Interviewer: Which surface does this minibinder cover on tail completion protein gp17 from Sphingomonadaceae?

The target is: MSKAKAMVEQVAFRELAAAISGATVYQDAPANAAGDLVIIGDLKSASLGGKDQSADRRVGLQIVSLAVAEERAPLLALMDQIEEALDGQSFELEGWTIAFGFQDDDAVLNEDGASYSGISSFTALALAP

The starting binder is: RSAALKRNGEFAKKLYRRVSPDEPPEVTRRFEELLDRALDGDDDALEDLEAFAAGSSPDVEEVVEFARRMIRRNR

Here is the predicted structure of the unmutated complex.
Amino acid sequence: MSKAKAMVEQVAFRELAAAISGATVYQDAPANAAGDLVIIGDLKSASLGGKDQSADRRVGLQIVSLAVAEERAPLLALMDQIEEALDGQSFELEGWTIAFGFQDDDAVLNEDGASYSGISSFTALALAP
Amino acid sequence: RSAALKRNGEFAKKLYRRVSPDEPPEVTRRFEELLDRALDGDDDALEDLEAFAAGSSPDVEEVVEFARRMIRRNR
């Protein structure tokens, strides 16, 4: 049994909340959330190396973003902040050591023509205490 | 070397040991020596790490990929 997904989510939330300006960071966004948003999305875990049973995990993480603007540039700037906050860094939480690597992202104009949504994907390598 | 780069280096060494627990000590020391040189800006050492990873497991390749990201971030 591993707590890796919970630790990765908590670290990502902490680091994004500290680094992101101009948007609200949520783990669970309320239905009435307004303005620019960054939301912790899907988490997928897999075993990580070694011969013994281990709590270490590779965790796939998606971050969802929203920018209220008719142009793409504000969303791309927000996505740059998300990548900069996590990529190529390691963090500690409750004895866990967790590092993030950026995988890819994509951005789309929403149907309302007045906002853009982004999905940013990371691999997190989570080492148990 | 910055505090962030030092922390990233310690993570990469810890990760290597976790995914390669049965490697002979001399192999582990070689990895760590190459990593330390790469963190200090030695691009030949980084190239040697990549060659080392190519002859190893996919997990070791992932360690070196994260090391490369950490190095790029701190330049």

Designer: Its first and fourth helices cover largely nonpolar strands bordered by charged residues. All structures here are computed, and every statement about binding rests on a prediction for the interface, not a measurement.

Interviewer: What does R73Q do in the fourth helix?

Designer: Predicted affinity falls sharply. Arginine forms a salt bridge with target Glu84 and hydrogen bonds to Gln89 and nearby backbone. The shorter, neutral glutamine bonds only to Asp87.

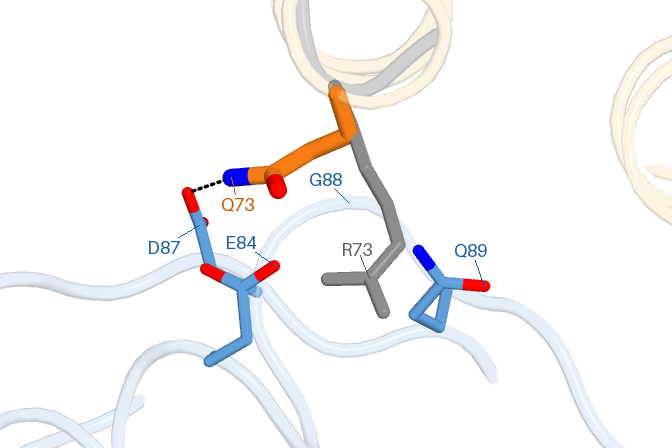
R73Q, old side chain gray and new orange, with target Glu84, Asp87 and Gln89 in blue. Dashes in these pictures mark polar contacts in a single prediction; the description keeps to bonds found in a majority of the models.

Interviewer: And F66I, on the same helix?

Designer: It is expected to hurt badly. Contact shifts from target Ala99 to Leu125, and binder Val19 loses target Leu48, suggesting disturbed packing.

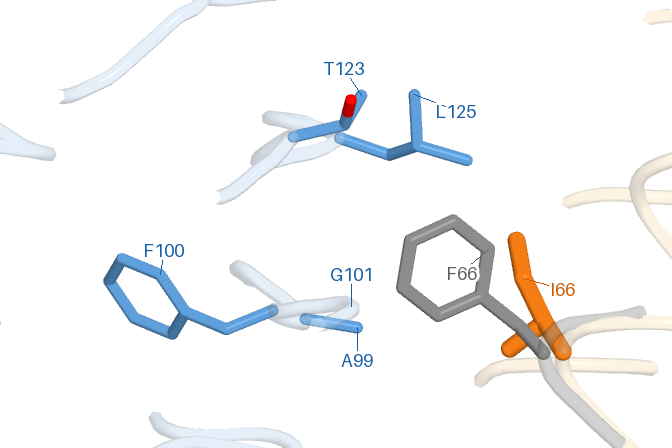
F66I with target Ala99 and Leu125.

Interviewer: What about F52Y+R69H?

Designer: Predicted binding is reduced. Position 52, in the third helix, has no lasting target contact either way. His69 hydrogen-bonds to target Asp87 but lacks arginine's salt bridge and its reach to Gly101 and Phe102. Neither replacement is isolated.

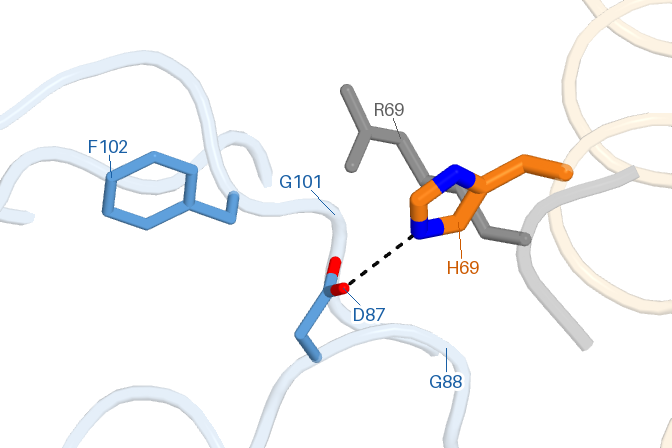
R69H with target Asp87, Gly101 and Phe102.

Interviewer: How does N8H+R18V fare in the first helix?

Designer: Predicted affinity falls. His8 still bonds to target Ser90 but loses the Gly88 backbone. Val18 rests against target Leu127, giving up the Asp56 salt bridge and Ala128 backbone bond. Either loss could matter.

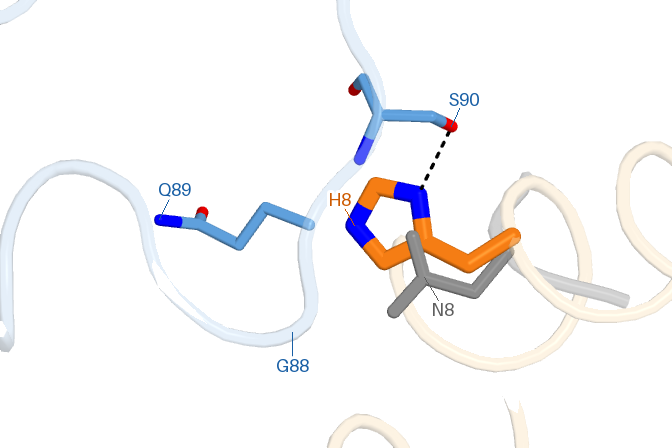
N8H with target Gly88, Gln89 and Ser90.

Interviewer: And D59N, in the fourth helix?

Designer: It is expected to reduce affinity. The salt bridge to target Arg58 becomes a hydrogen bond. A new bond to the Leu48 backbone apparently cannot make up for the charge.

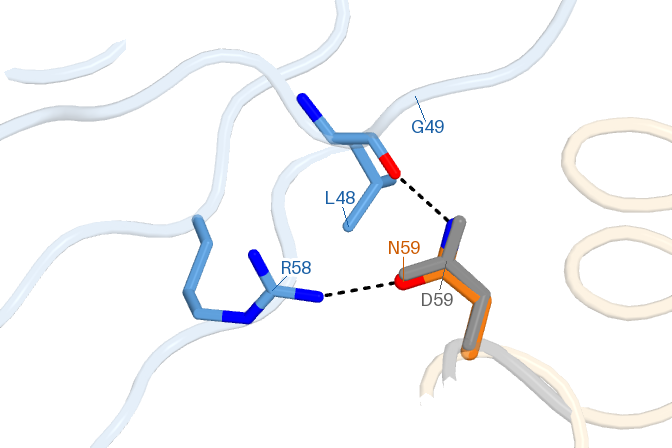
D59N with target Leu48 and Arg58.

Interviewer: What happens with R18M+E62F?

Designer: Predicted binding is greatly reduced. Both new side chains find packing, Phe62 against target Phe100 and Leu125 among others, but the salt bridges to Asp56 and Arg58 disappear. Nonpolar contact seems a poor substitute.

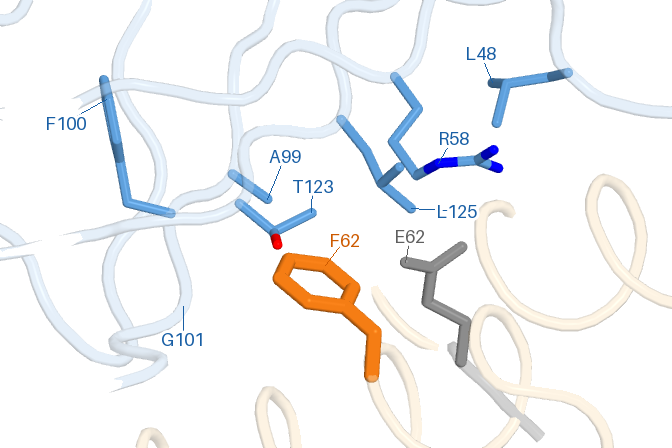
E62F with target Arg58, Phe100 and Leu125.

Interviewer: And R69I?

Designer: This replacement is expected to hurt. Isoleucine only grazes target Asp87 and Gly101, and its hydrocarbon side chain can supply neither arginine's salt bridge nor its bond to the Phe102 backbone.

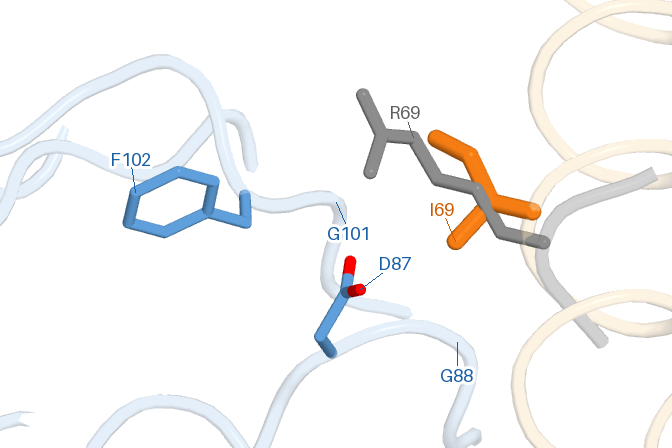
R69I with target Asp87, Gly101 and Phe102.

Interviewer: What comes of K14G+F66V?

Designer: Predicted binding is essentially unchanged, so the pair is not kept. Gly14 nearly loses target Leu127, while Val66 leaves Ala99 and just brushes Leu125. The contacts don't explain why this is tolerated when F66I is not.

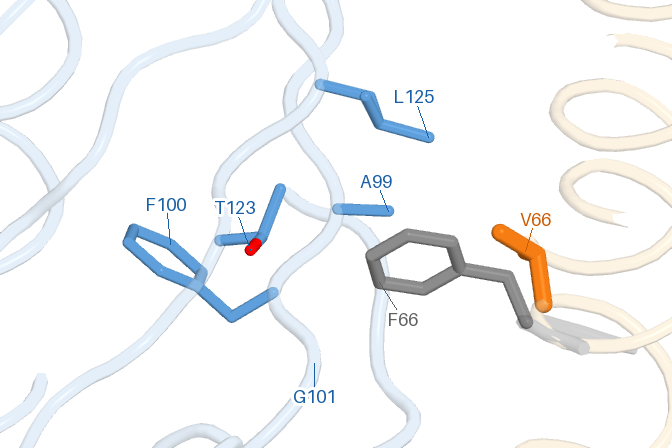
F66V with target Ala99 and Leu125.

Interviewer: And R18D?

Designer: Predicted affinity falls steeply. Aspartate puts a negative charge beside target Asp56, probably turning attraction into repulsion, and the bond to the Ala128 backbone goes too.

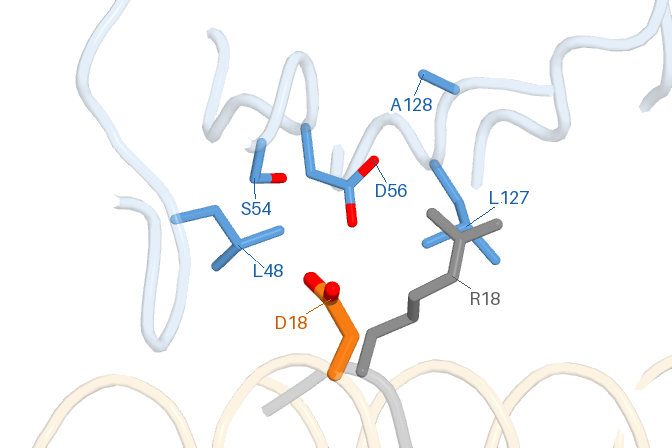
R18D with target Asp56, Leu127 and Ala128.

Interviewer: What about L15A, in the first helix?

Designer: It is expected to enhance affinity, and it becomes the best design so far. Alanine hardly reaches target Leu127, which leucine touches, but binder Asp59 gains target Leu48 and the Gly49 backbone. A smaller residue may let the helices settle differently, although binder Glu62 loses its salt bridge.

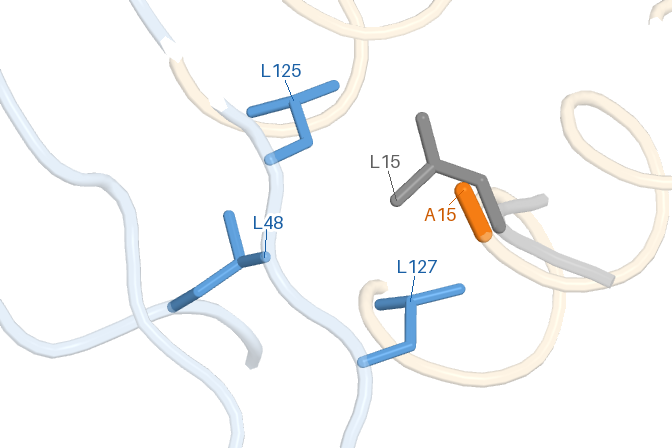
L15A with target Leu48, Leu125 and Leu127.

Interviewer: With Ala15 carried forward, what does R73N do?

Designer: Predicted binding is reduced. Asparagine hydrogen-bonds to target Asp87 but loses Glu84 and Gln89, again suggesting that arginine's length and charge matter.

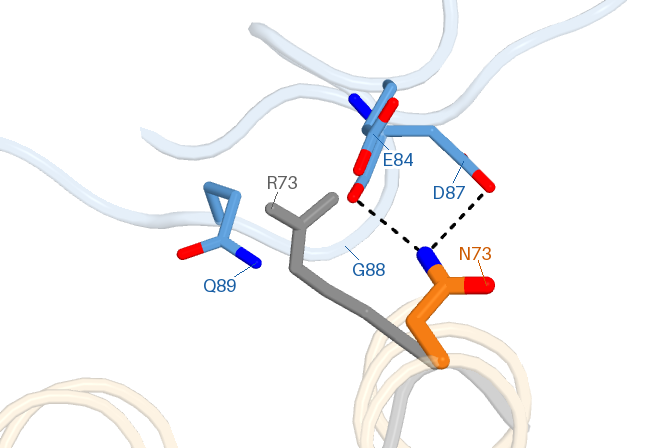
R73N with target Glu84, Asp87 and Gln89.

Interviewer: And A15L+V63I?

Designer: The pair is expected to hurt considerably. Restored Leu15 touches target Leu48, Leu125 and Leu127, while Ile63 loses valine's faint contact with Leu125. Binder Phe11 and Lys14 lose target Ile98 and Thr97, respectively, so the added bulk may displace neighbors.

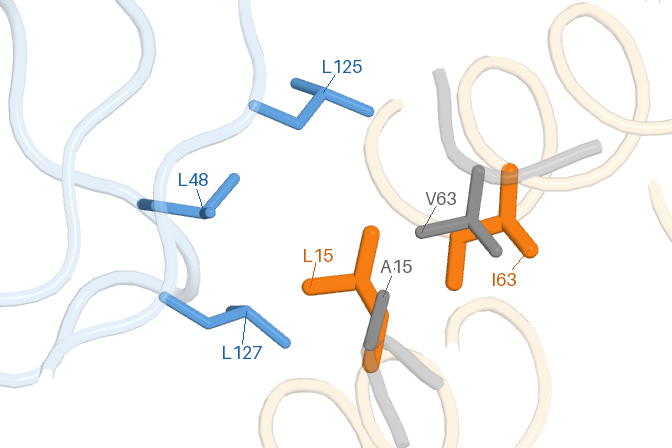
A15L+V63I with target Leu48, Leu125 and Leu127.

Interviewer: How does R73L fare?

Designer: Predicted affinity falls. Leucine lies against target Asp87 but offers no charge for Glu84 and no side-chain hydrogen bonds, a likely mismatch with this acidic edge.

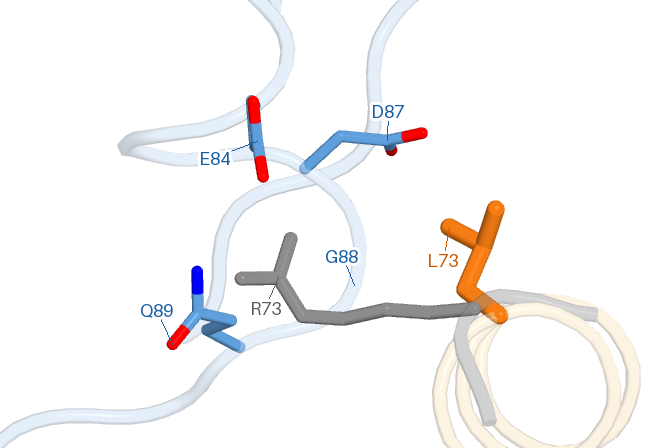
R73L with target Glu84 and Asp87.

Interviewer: And R7L, in the first helix?

Designer: It is expected to reduce affinity. Both side chains merely skim target Ser90, so the contacts leave this result unexplained.

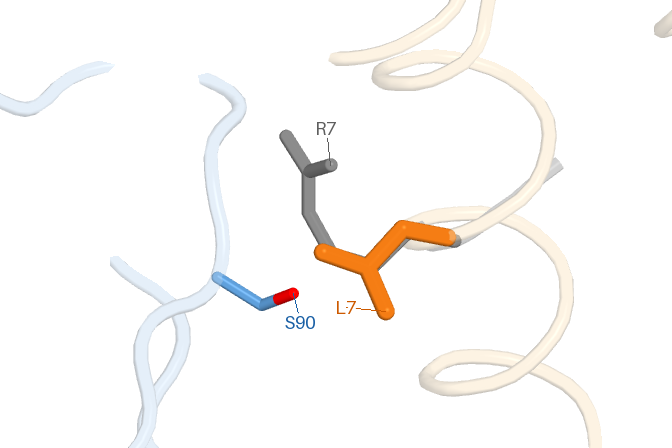
R7L with target Ser90.

Interviewer: What does the R69K+M70Q trial show?

Designer: Predicted binding is reduced. Lys69 keeps the salt bridge to target Asp87 but packs less broadly, and Gln70, like methionine, scarcely meets Gly88. Binder Asp59 also loses target Leu48 and Gly49, which may contribute.

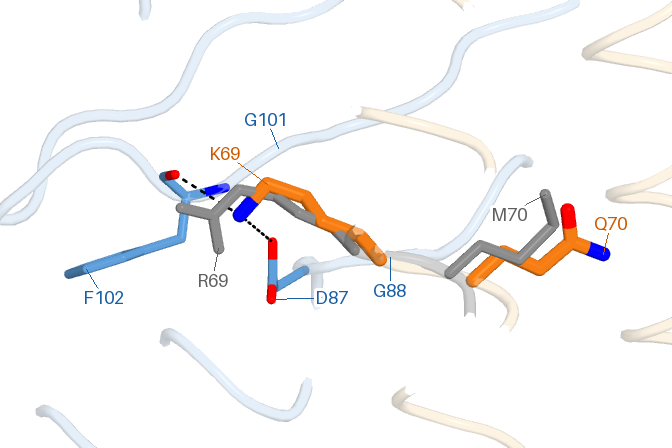
R69K+M70Q with target Asp87, Gly88 and Phe102.

Interviewer: And V19Q+P21W?

Designer: Predicted affinity falls a long way. Gln19 keeps target Leu48 but loses Gly49, while Trp21, in a binder loop, adds Gly50 to proline's contact with Lys51. Binder Asp59 loses its salt bridge to target Arg58, a possible cause.

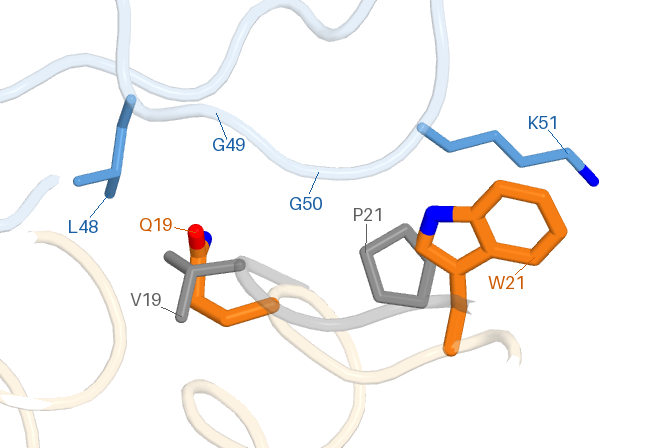
V19Q+P21W with target Leu48, Gly49, Gly50 and Lys51.

Interviewer: What about Y16H+D36E?

Designer: Predicted affinity stays about level, and neither replacement is kept. These positions, in the first and second helices, make no persistent target contact before or after.

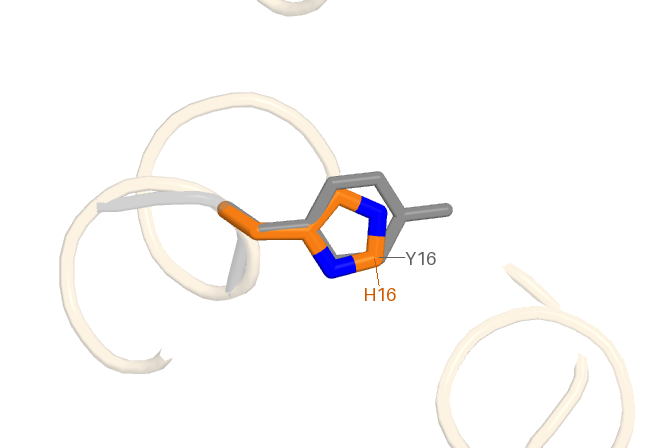
Y16H, with no target residue close enough to draw.

Interviewer: And F66M+R69H?

Designer: Predicted affinity rises, making this the best design so far. Met66 keeps target Ala99 and trades Gly88 and Gln89 for Phe100, Gly101 and Leu125, perhaps because a flexible chain fits the strands better. His69 hydrogen-bonds to target Asp87 in place of the salt bridge, and binder Glu62 regains its bridge to Arg58. R69H is expected to hurt alongside F52Y, so context seems important, and neither replacement earns the credit alone.

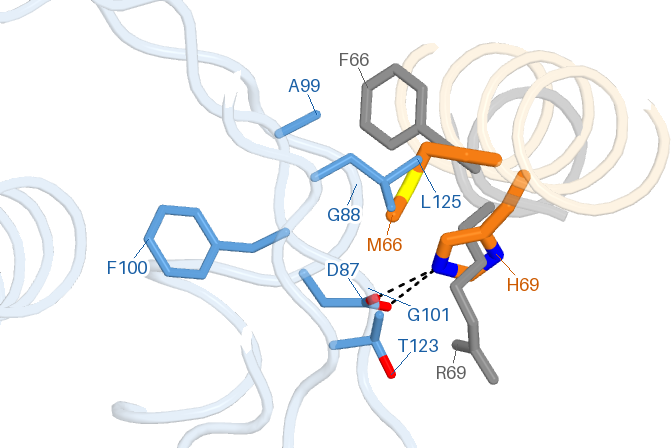
F66M+R69H with target Asp87, Ala99, Phe100 and Leu125.

Interviewer: Building on that, what does R18P+N74Y do?

Designer: It is expected to reduce affinity greatly. Pro18 loses target Asp56 and Ala128 and may distort the first helix. Tyr74, in the fourth, loses asparagine's hydrogen bonds to target Gly88 and Gln89.

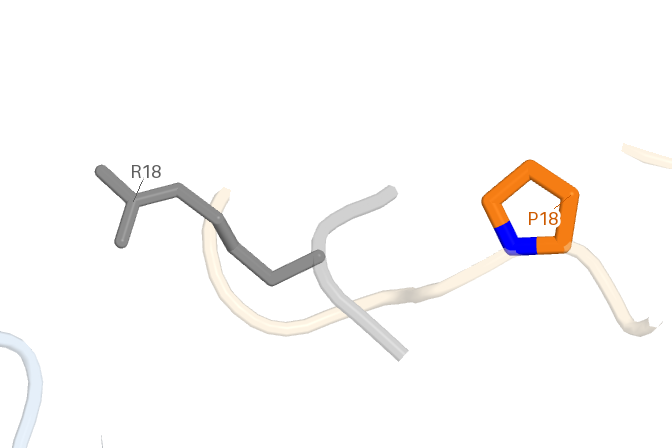
R18P, with the old binder laid onto the new pose and no target residue close enough to draw.

Interviewer: Which design is best overall?

Designer: The one carrying L15A+F66M+R69H, with much better predicted binding than the start and a confidently modelled interface.

Its sequence is: RSAALKRNGEFAKKAYRRVSPDEPPEVTRRFEELLDRALDGDDDALEDLEAFAAGSSPDVEEVVEMARHMIRRNR

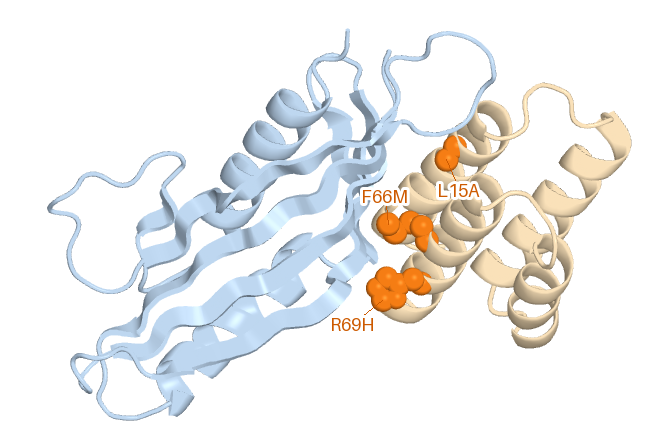
The final complex, target pale blue and binder pale orange, with side chains that differ from the start as orange spheres.

Interviewer: What does this target want from a binder?

Designer: The predictions favor a nonpolar center. Binder Phe11, never varied here, and Met66 cover the strands around target Ala99 and Leu125, with small Ala15 beside Leu127 and Val19 against Leu48.

Around that center they favor complementary charges: binder Arg18 for target Asp56, Asp59 and Glu62 for target Arg58, and Arg73 for target Glu84 and Asp87. Binder Asn8 and Asn74 supply hydrogen bonds, as does His69, which is favored only in the design that also has Met66 and Ala15.

They disfavor neutralizing or reversing those charges, even in exchange for new packing, and adding bulk at binder positions 15 and 63 together.